# Editing a minibinder against Bacteroidales ferritin

The target is ferritin from Bacteroidales: MLSKRVKEVLNAQINAEIWSAHFYLSMSLYFGGEGYRGFSRWMKKQYREDMTHAMQMMDYMIEQGDRVILQDITGIPTVFEDIVTTFEQALVHLVRITDAIDTLADVVEGENDKATRIFLDKYILGQVLAEARMNQILTQLKRMNQEIGVYMLDKELYEVCEIKR

The starting design is an 88-residue minibinder: MDLKELLADPDANVQVLGVDDQPTRDPETGERILAVHLMVIFDFPDGDVVVGFSSVELNEGEGREFRAALRSPDRDRRIAELLARKLR

Co-folded model of the target and the binder:
Amino acid sequence: MLSKRVKEVLNAQINAEIWSAHFYLSMSLYFGGEGYRGFSRWMKKQYREDMTHAMQMMDYMIEQGDRVILQDITGIPTVFEDIVTTFEQALVHLVRITDAIDTLADVVEGENDKATRIFLDKYILGQVLAEARMNQILTQLKRMNQEIGVYMLDKELYEVCEIKR
Amino acid sequence: MDLKELLADPDANVQVLGVDDQPTRDPETGERILAVHLMVIFDFPDGDVVVGFSSVELNEGEGREFRAALRSPDRDRRIAELLARKLR
Repeated sequence: MLSKRVKEVLNAQINAEIWSAHFYLSMSLYFGGEGYRGFSRWMKKQYREDMTHAMQMMDYMIEQGDRVILQDITGIPTVFEDIVTTFEQALVHLVRITDAIDTLADVVEGENDKATRIFLDKYILGQVLAEARMNQILTQLKRMNQEIGVYMLDKELYEVCEIKR
Repeated sequence: MDLKELLADPDANVQVLGVDDQPTRDPETGERILAVHLMVIFDFPDGDVVVGFSSVELNEGEGREFRAALRSPDRDRRIAELLARKLR
């Protein structure tokens, strides 16, 4: 049985994951429209991962006997400047998700909810890996001063992020 | 629940649960804005807890104030005050 504080914050985190997924989808559509199929596919993969996280948290709340309440998805940015700044925005966003998950973990610890704290381990560790991968992409983009290097990275990400049906 | 009323309540202890602040442009005007998606938790003396959400667009001046608040040791209070003014 989740405490009121834990259920409110976990329900909020579910909605944050859904919002995050749609922000990544917006970036995917930007890259697709600009002809960067690899960057587009990579961002769509991030969308799917965040939706998976949201659904896992929904299932956890339902298993604890709680109702999940979905919020409207509003205020998704739709205007992007270029490749590097868009990936910088994605990194800032990812760091903000890490901060939110860390805050959720602190609330859960404050309520002495050991089961929920253990449940959160995979999301905490997942953020470490996600930030590392995003930083790697940005480092590569910033080292590339030429269109050919950007094109090759886009092609690499297209192949590495293969989506199977 | 009305986020404006919660932000104005002097008994509410506010904590910023999550912030996403993204530089972008207004699609209609082309002007530079800061798009902010915000989650806050409110604790009340009676033990009640409420979470509020907001999506706001900040002009350049408001965005500078918001970014300064993010770096401040009293971040949560300053962000709540800015939002209260913006949503009024």

Every structure and every effect on binding here is computed rather than measured.

1. Is D20T likely to make the binder stickier toward the target? In the starting design, our first reference, D20 on strand 1 rests against ferritin's W19 and H93 and hydrogen-bonds to the latter. No, it is predicted to be far less sticky, with no reliable bound pose. Neutral, branched threonine may be unable to reproduce aspartate's hydrogen bond.

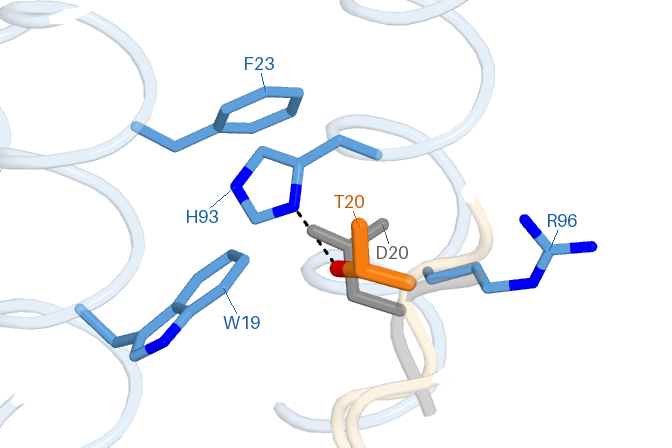
D20T with the old side chain in gray, the new one in orange, and target residues W19, F23, H93 and R96 in blue. Throughout, dashed lines are the polar contacts of just the one model drawn; the text follows the consensus of the predictions, so the two can differ.

2. Would V19K/H37I make the binder better? V19 on strand 1 grazes the target's R96, while H37 on strand 2 leans on its W19. Probably not; it looks far worse, and its placement is uncertain. Lysine could repel the arginine, or isoleucine could fit the tryptophan poorly.

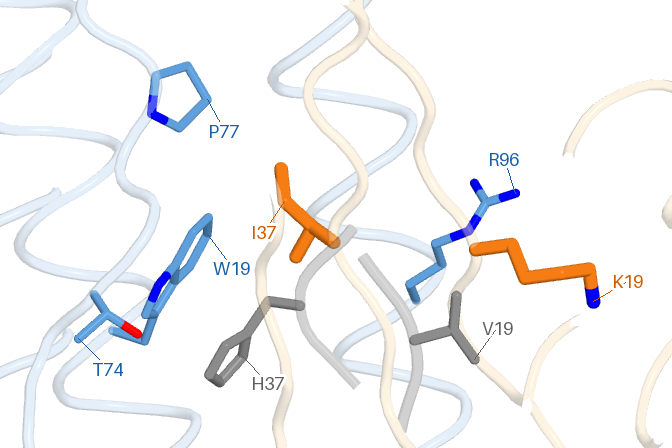
V19K/H37I beside target residues W19, T74, P77 and R96.

3. Could V49Y weaken the interaction with the target? V49 on strand 3 sits against ferritin's R5 and E8. Yes, a large loss is predicted, and no convincing complex emerges. Tyrosine may be too bulky so close to the target helix.

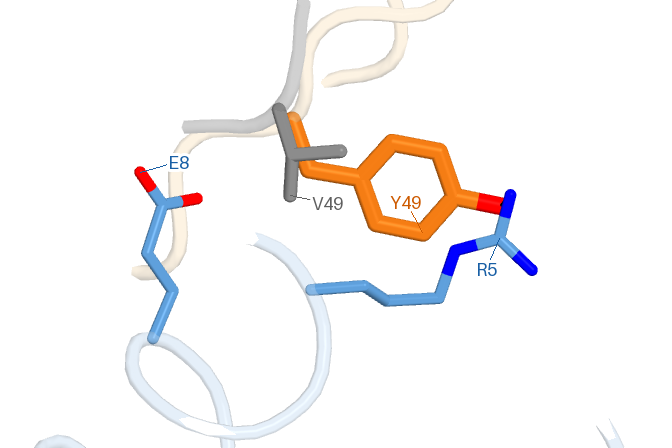
V49Y beside target residues R5 and E8.

4. Is D48V likely to make the binder stickier? D48 on strand 3 forms a salt bridge with the target's K4. No, expect it to be much less sticky. The mutant has no dependable pose, but valine cannot pair with lysine's charge, which suggests the bridge matters.

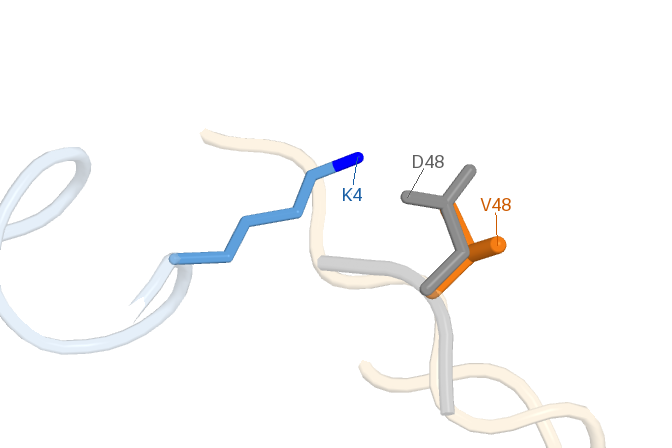
D48V laid onto the reference pose, with target residue K4.

5. Would V19F/D48N improve the binder? V19 brushes ferritin's R96, and D48 pairs with its K4. Probably not; it looks far worse, with no clear binding mode. Asparagine keeps aspartate's shape without the charge, again pointing to the salt bridge, though the phenylalanine could also be responsible.

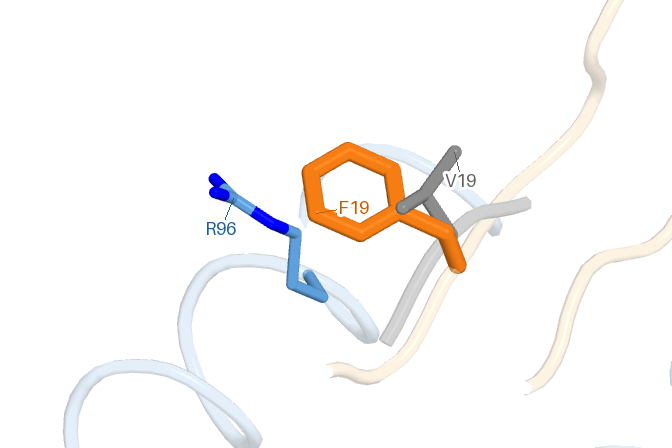
V19F laid onto the reference pose, with target residue R96.

6. Could D21L/Q22S weaken the interaction? On strand 1, D21 bridges to the target's R96, while Q22 touches its F23, P77 and Q89, hydrogen-bonding to Q89's side chain and backbone. Yes, predicted binding falls sharply, leaving the pose unresolved. Serine may be too short for glutamine's site, although the two edits cannot be separated.

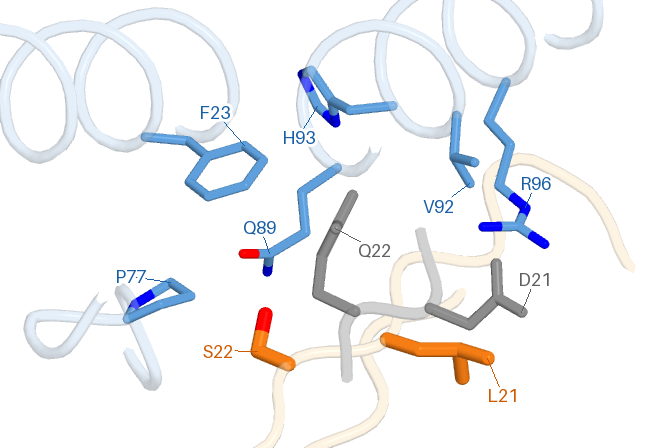
D21L/Q22S among target residues including F23, P77, Q89 and R96.

7. Is D21I/F53L likely to make the binder stickier? D21 pairs with ferritin's R96, and F53 on strand 3 covers its A12, N15 and Q71. No, it is predicted to be far less sticky. Without a trustworthy pose, the contacts cannot say which edit hurts.

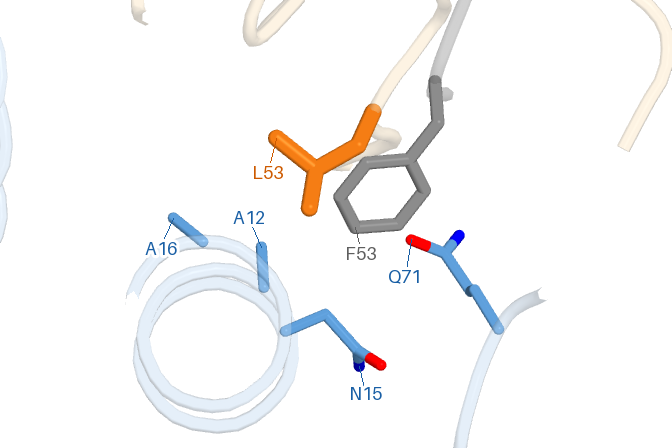
F53L beside target residues A12, N15, A16 and Q71.

8. Would D21W make the binder better? This time the aspartate that bridges to the target's R96 changes alone. Probably not; it looks unchanged. Tryptophan lies against R96, with a backbone hydrogen bond to it, while the binder's D20 takes over the salt bridge. Together these plausibly offset the loss.

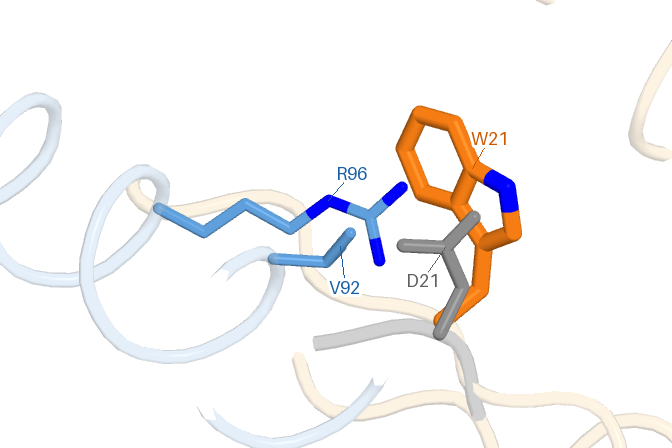
D21W beside target residues V92 and R96.

9. Could R25K/D43L weaken the interaction? R25 on strand 1 touches ferritin's V79 and pairs with its E81, while D43 on strand 2 pairs with its R5. Yes, it is expected to weaken greatly, and the binder cannot be placed reliably. Lysine keeps its position's charge and leucine does not, so D43L is the likelier, though unproven, cause.

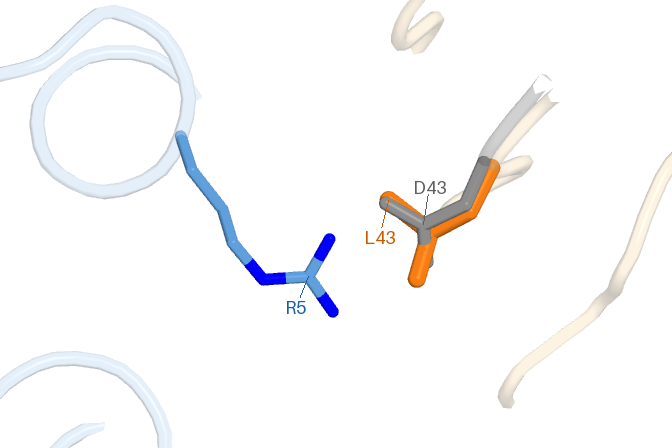
D43L laid onto the reference pose, with target residue R5.

10. Is I41L likely to make the binder stickier? I41 on strand 2 rests on the target's R5. Yes, it is predicted to be far stickier, and this mutant becomes the reference. Leucine contacts the target's V9 instead. Moving the side chain's branch away from the backbone seems to give a better hydrophobic fit.

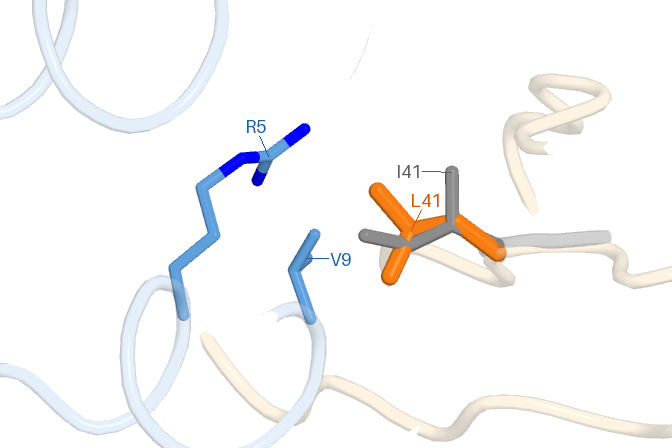
I41L beside target residues R5 and V9.

11. Would G52V/F53S make the binder better? On strand 3, G52 has no lasting target contact, and F53 covers ferritin's A12, N15 and Q71. Probably, yes, and both edits join the reference. Serine only skims A12 and Q71. The binder's L17 and T24 pick up the target's T103 and P77 respectively, and its L41 shifts from V9 to R5. Valine may steady the strand, or losing the ring may let the sheet settle; neither is tested alone.

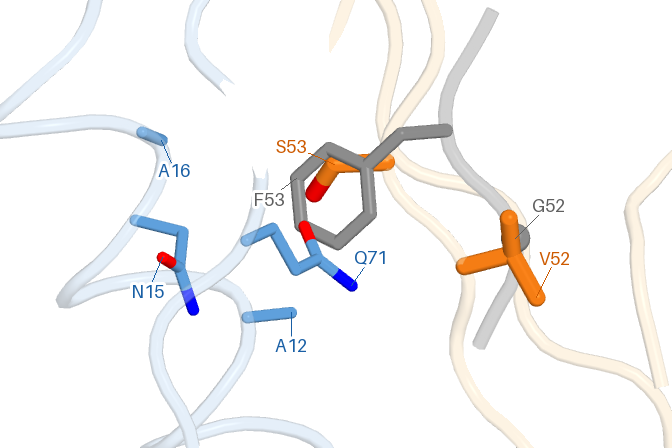
G52V/F53S beside target residues A12, N15, A16 and Q71.

12. Could V51A weaken the interaction? V51 on strand 3 touches the target's E8, V9 and A12, with a backbone hydrogen bond to E8. Unlikely; it is predicted to strengthen it, so the edit enters the reference. Alanine gives up only A12. The binder's L41 regains ferritin's V9, V49 reaches its K4, and S53 makes a backbone hydrogen bond to its Q71. Less bulk probably lets the strand sit closer.

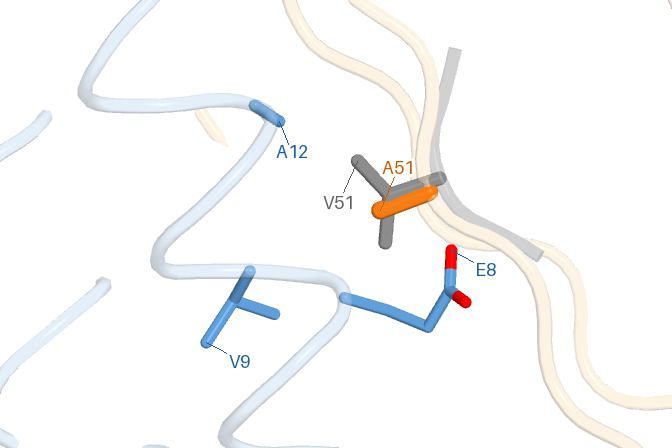
V51A beside target residues E8, V9 and A12.

13. Is H37M likely to make the binder stickier? H37 now lies against ferritin's A16 and W19. No, predicted binding is about the same, and the reference stays. Methionine keeps both contacts, suggesting that packing matters more here than histidine's polarity. The binder's S55 trades a hydrogen bond with the target's W19 for one with its T74.

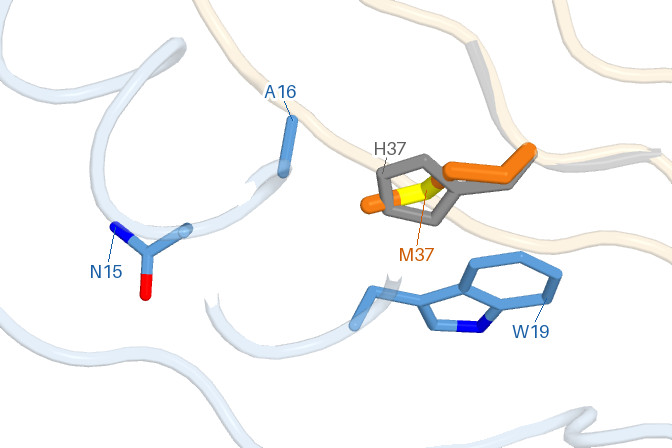
H37M beside target residues N15, A16 and W19.

14. Would R25N make the binder better? R25 contacts the target's V79 and bridges to its E81. Probably not; it looks unchanged and is not kept. Asparagine still touches V79, and the binder's R32 steps in to pair with E81, which may explain the tolerance.

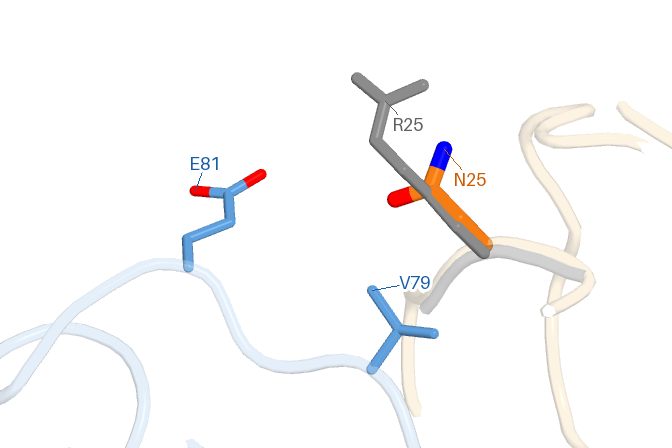
R25N beside target residues V79 and E81.

15. Could P27M/H37A weaken the interaction? P27, in a loop, grazes ferritin's T78 and V79, while H37 meets its A16 and W19. Yes, a large drop is predicted. Methionine settles onto T78 and V79, but alanine retains only W19. Despite gains elsewhere, the binder's M39 loses the target's Q13 and A16, and L17 loses its V9. Shrinking position 37 may loosen the central packing, though removing proline could also contribute.

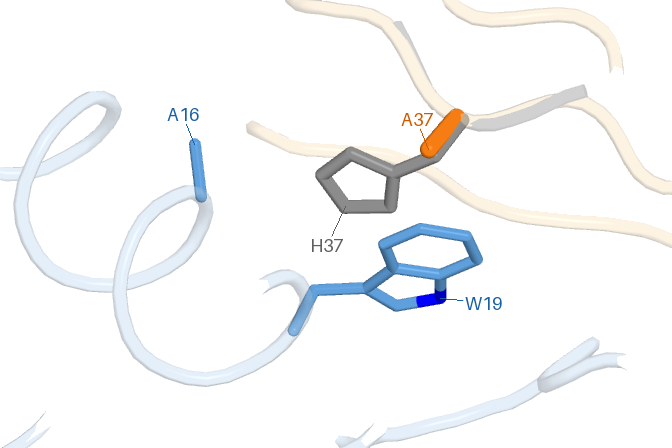
H37A beside target residues A16 and W19.

16. Is M39I likely to make the binder stickier? M39 on strand 2 spans the target's A12, Q13 and A16. No, computed binding stays similar, so methionine remains. Isoleucine keeps Q13 and A16, while the binder's D20 gains contact with ferritin's R96 and L41 leaves its R5. A shorter hydrophobic side chain apparently suffices.

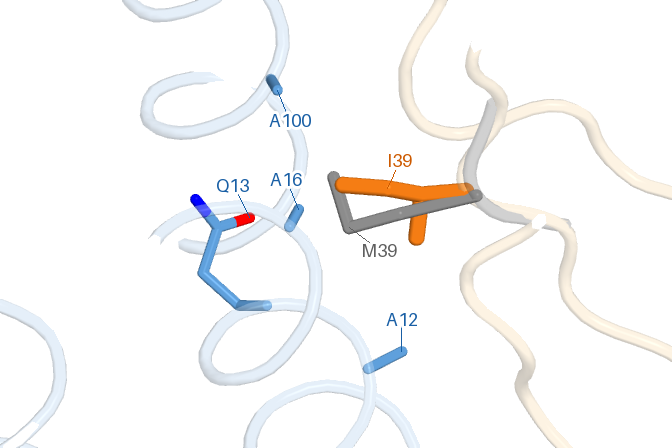
M39I beside target residues A12, Q13, A16 and A100.

17. Would Q22F improve the binder? Q22 touches ferritin's F23 and Q89 and hydrogen-bonds to Q89. Probably not; it looks about level with the reference, which stands. The ring nestles among the target's F23, P77, F80 and Q89, and that broader packing may compensate for the lost hydrogen bonds.

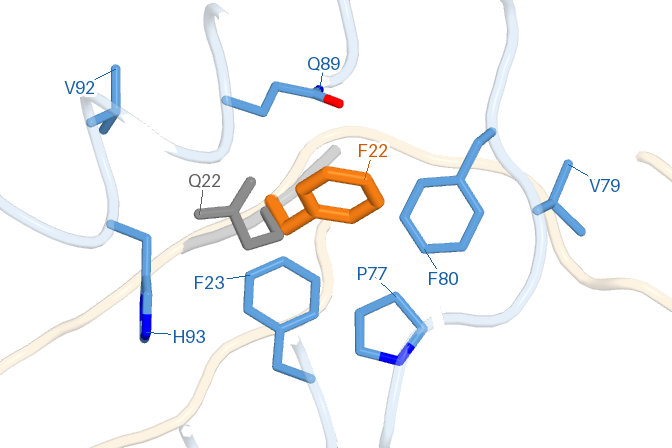
Q22F among target residues including F23, P77, F80 and Q89.

18. Could L17V/H37Q weaken the interaction? L17 on strand 1 lies on the target's V9 and T103, and H37 on its A16 and W19. Yes, it is predicted to be much weaker. Valine swaps V9 for ferritin's A100, glutamine keeps only W19, and the binder's M39 also leaves A16. As with P27M/H37A, poorer coverage of V9 and A16 may be the cause, but neither edit is isolated.

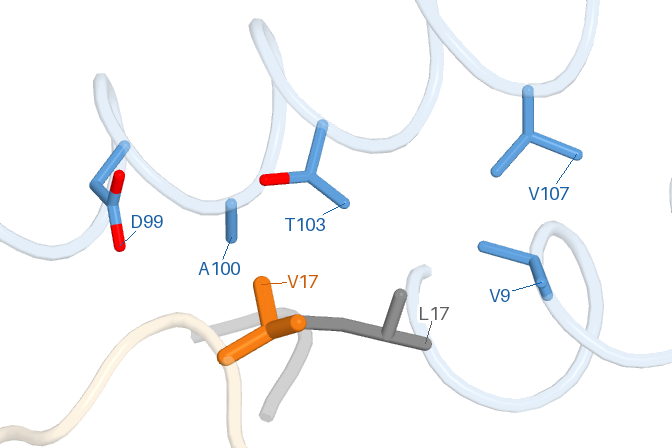
L17V beside target residues V9, D99, A100, T103 and V107.

The best design overall is the mutant from step 12, which carries I41L/V51A/G52V/F53S and is predicted to bind far better than the start: MDLKELLADPDANVQVLGVDDQPTRDPETGERILAVHLMVLFDFPDGDVVAVSSSVELNEGEGREFRAALRSPDRDRRIAELLARKLR

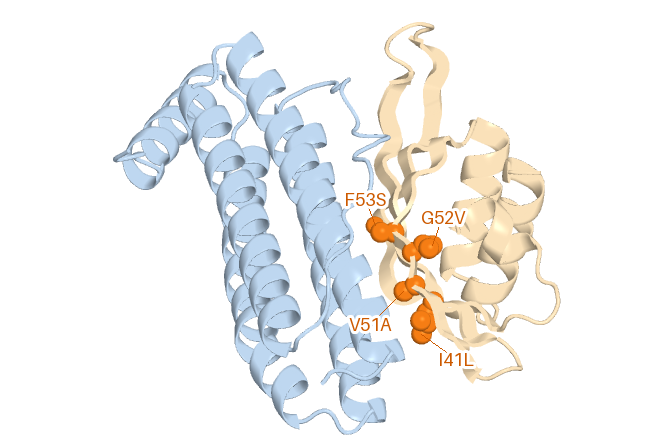
The whole final complex, with the target pale blue, the binder pale orange and the side chains that differ from the start as orange spheres.

So what does this ferritin want from a binder? The predictions favor a sheet that fits closely over the target's V9, A12, A16 and W19. On the binder, that means leucine at 17 and 41, methionine or isoleucine at 39, and histidine or methionine at 37. Strand 3 does best with modest side chains: valine at 49, alanine at 51, and serine at 53 together with valine at 52.

Around that core, the predictions favor binder aspartates at 20 and 48, facing the target's H93 and K4, and less certainly at 43, facing its R5. Binder position 22 accepts glutamine or phenylalanine, both large enough to reach ferritin's F23 and Q89. The salt bridges from binder positions 21 and 25 look replaceable when another residue takes over the pairing.

The edits to avoid, on these predictions, are threonine at binder position 20, a bulky ring at 49 and loss of the negative charge at 48. Combinations that pull the binder's side chains off the target's V9 and A16 also fare badly, even when they add contacts elsewhere.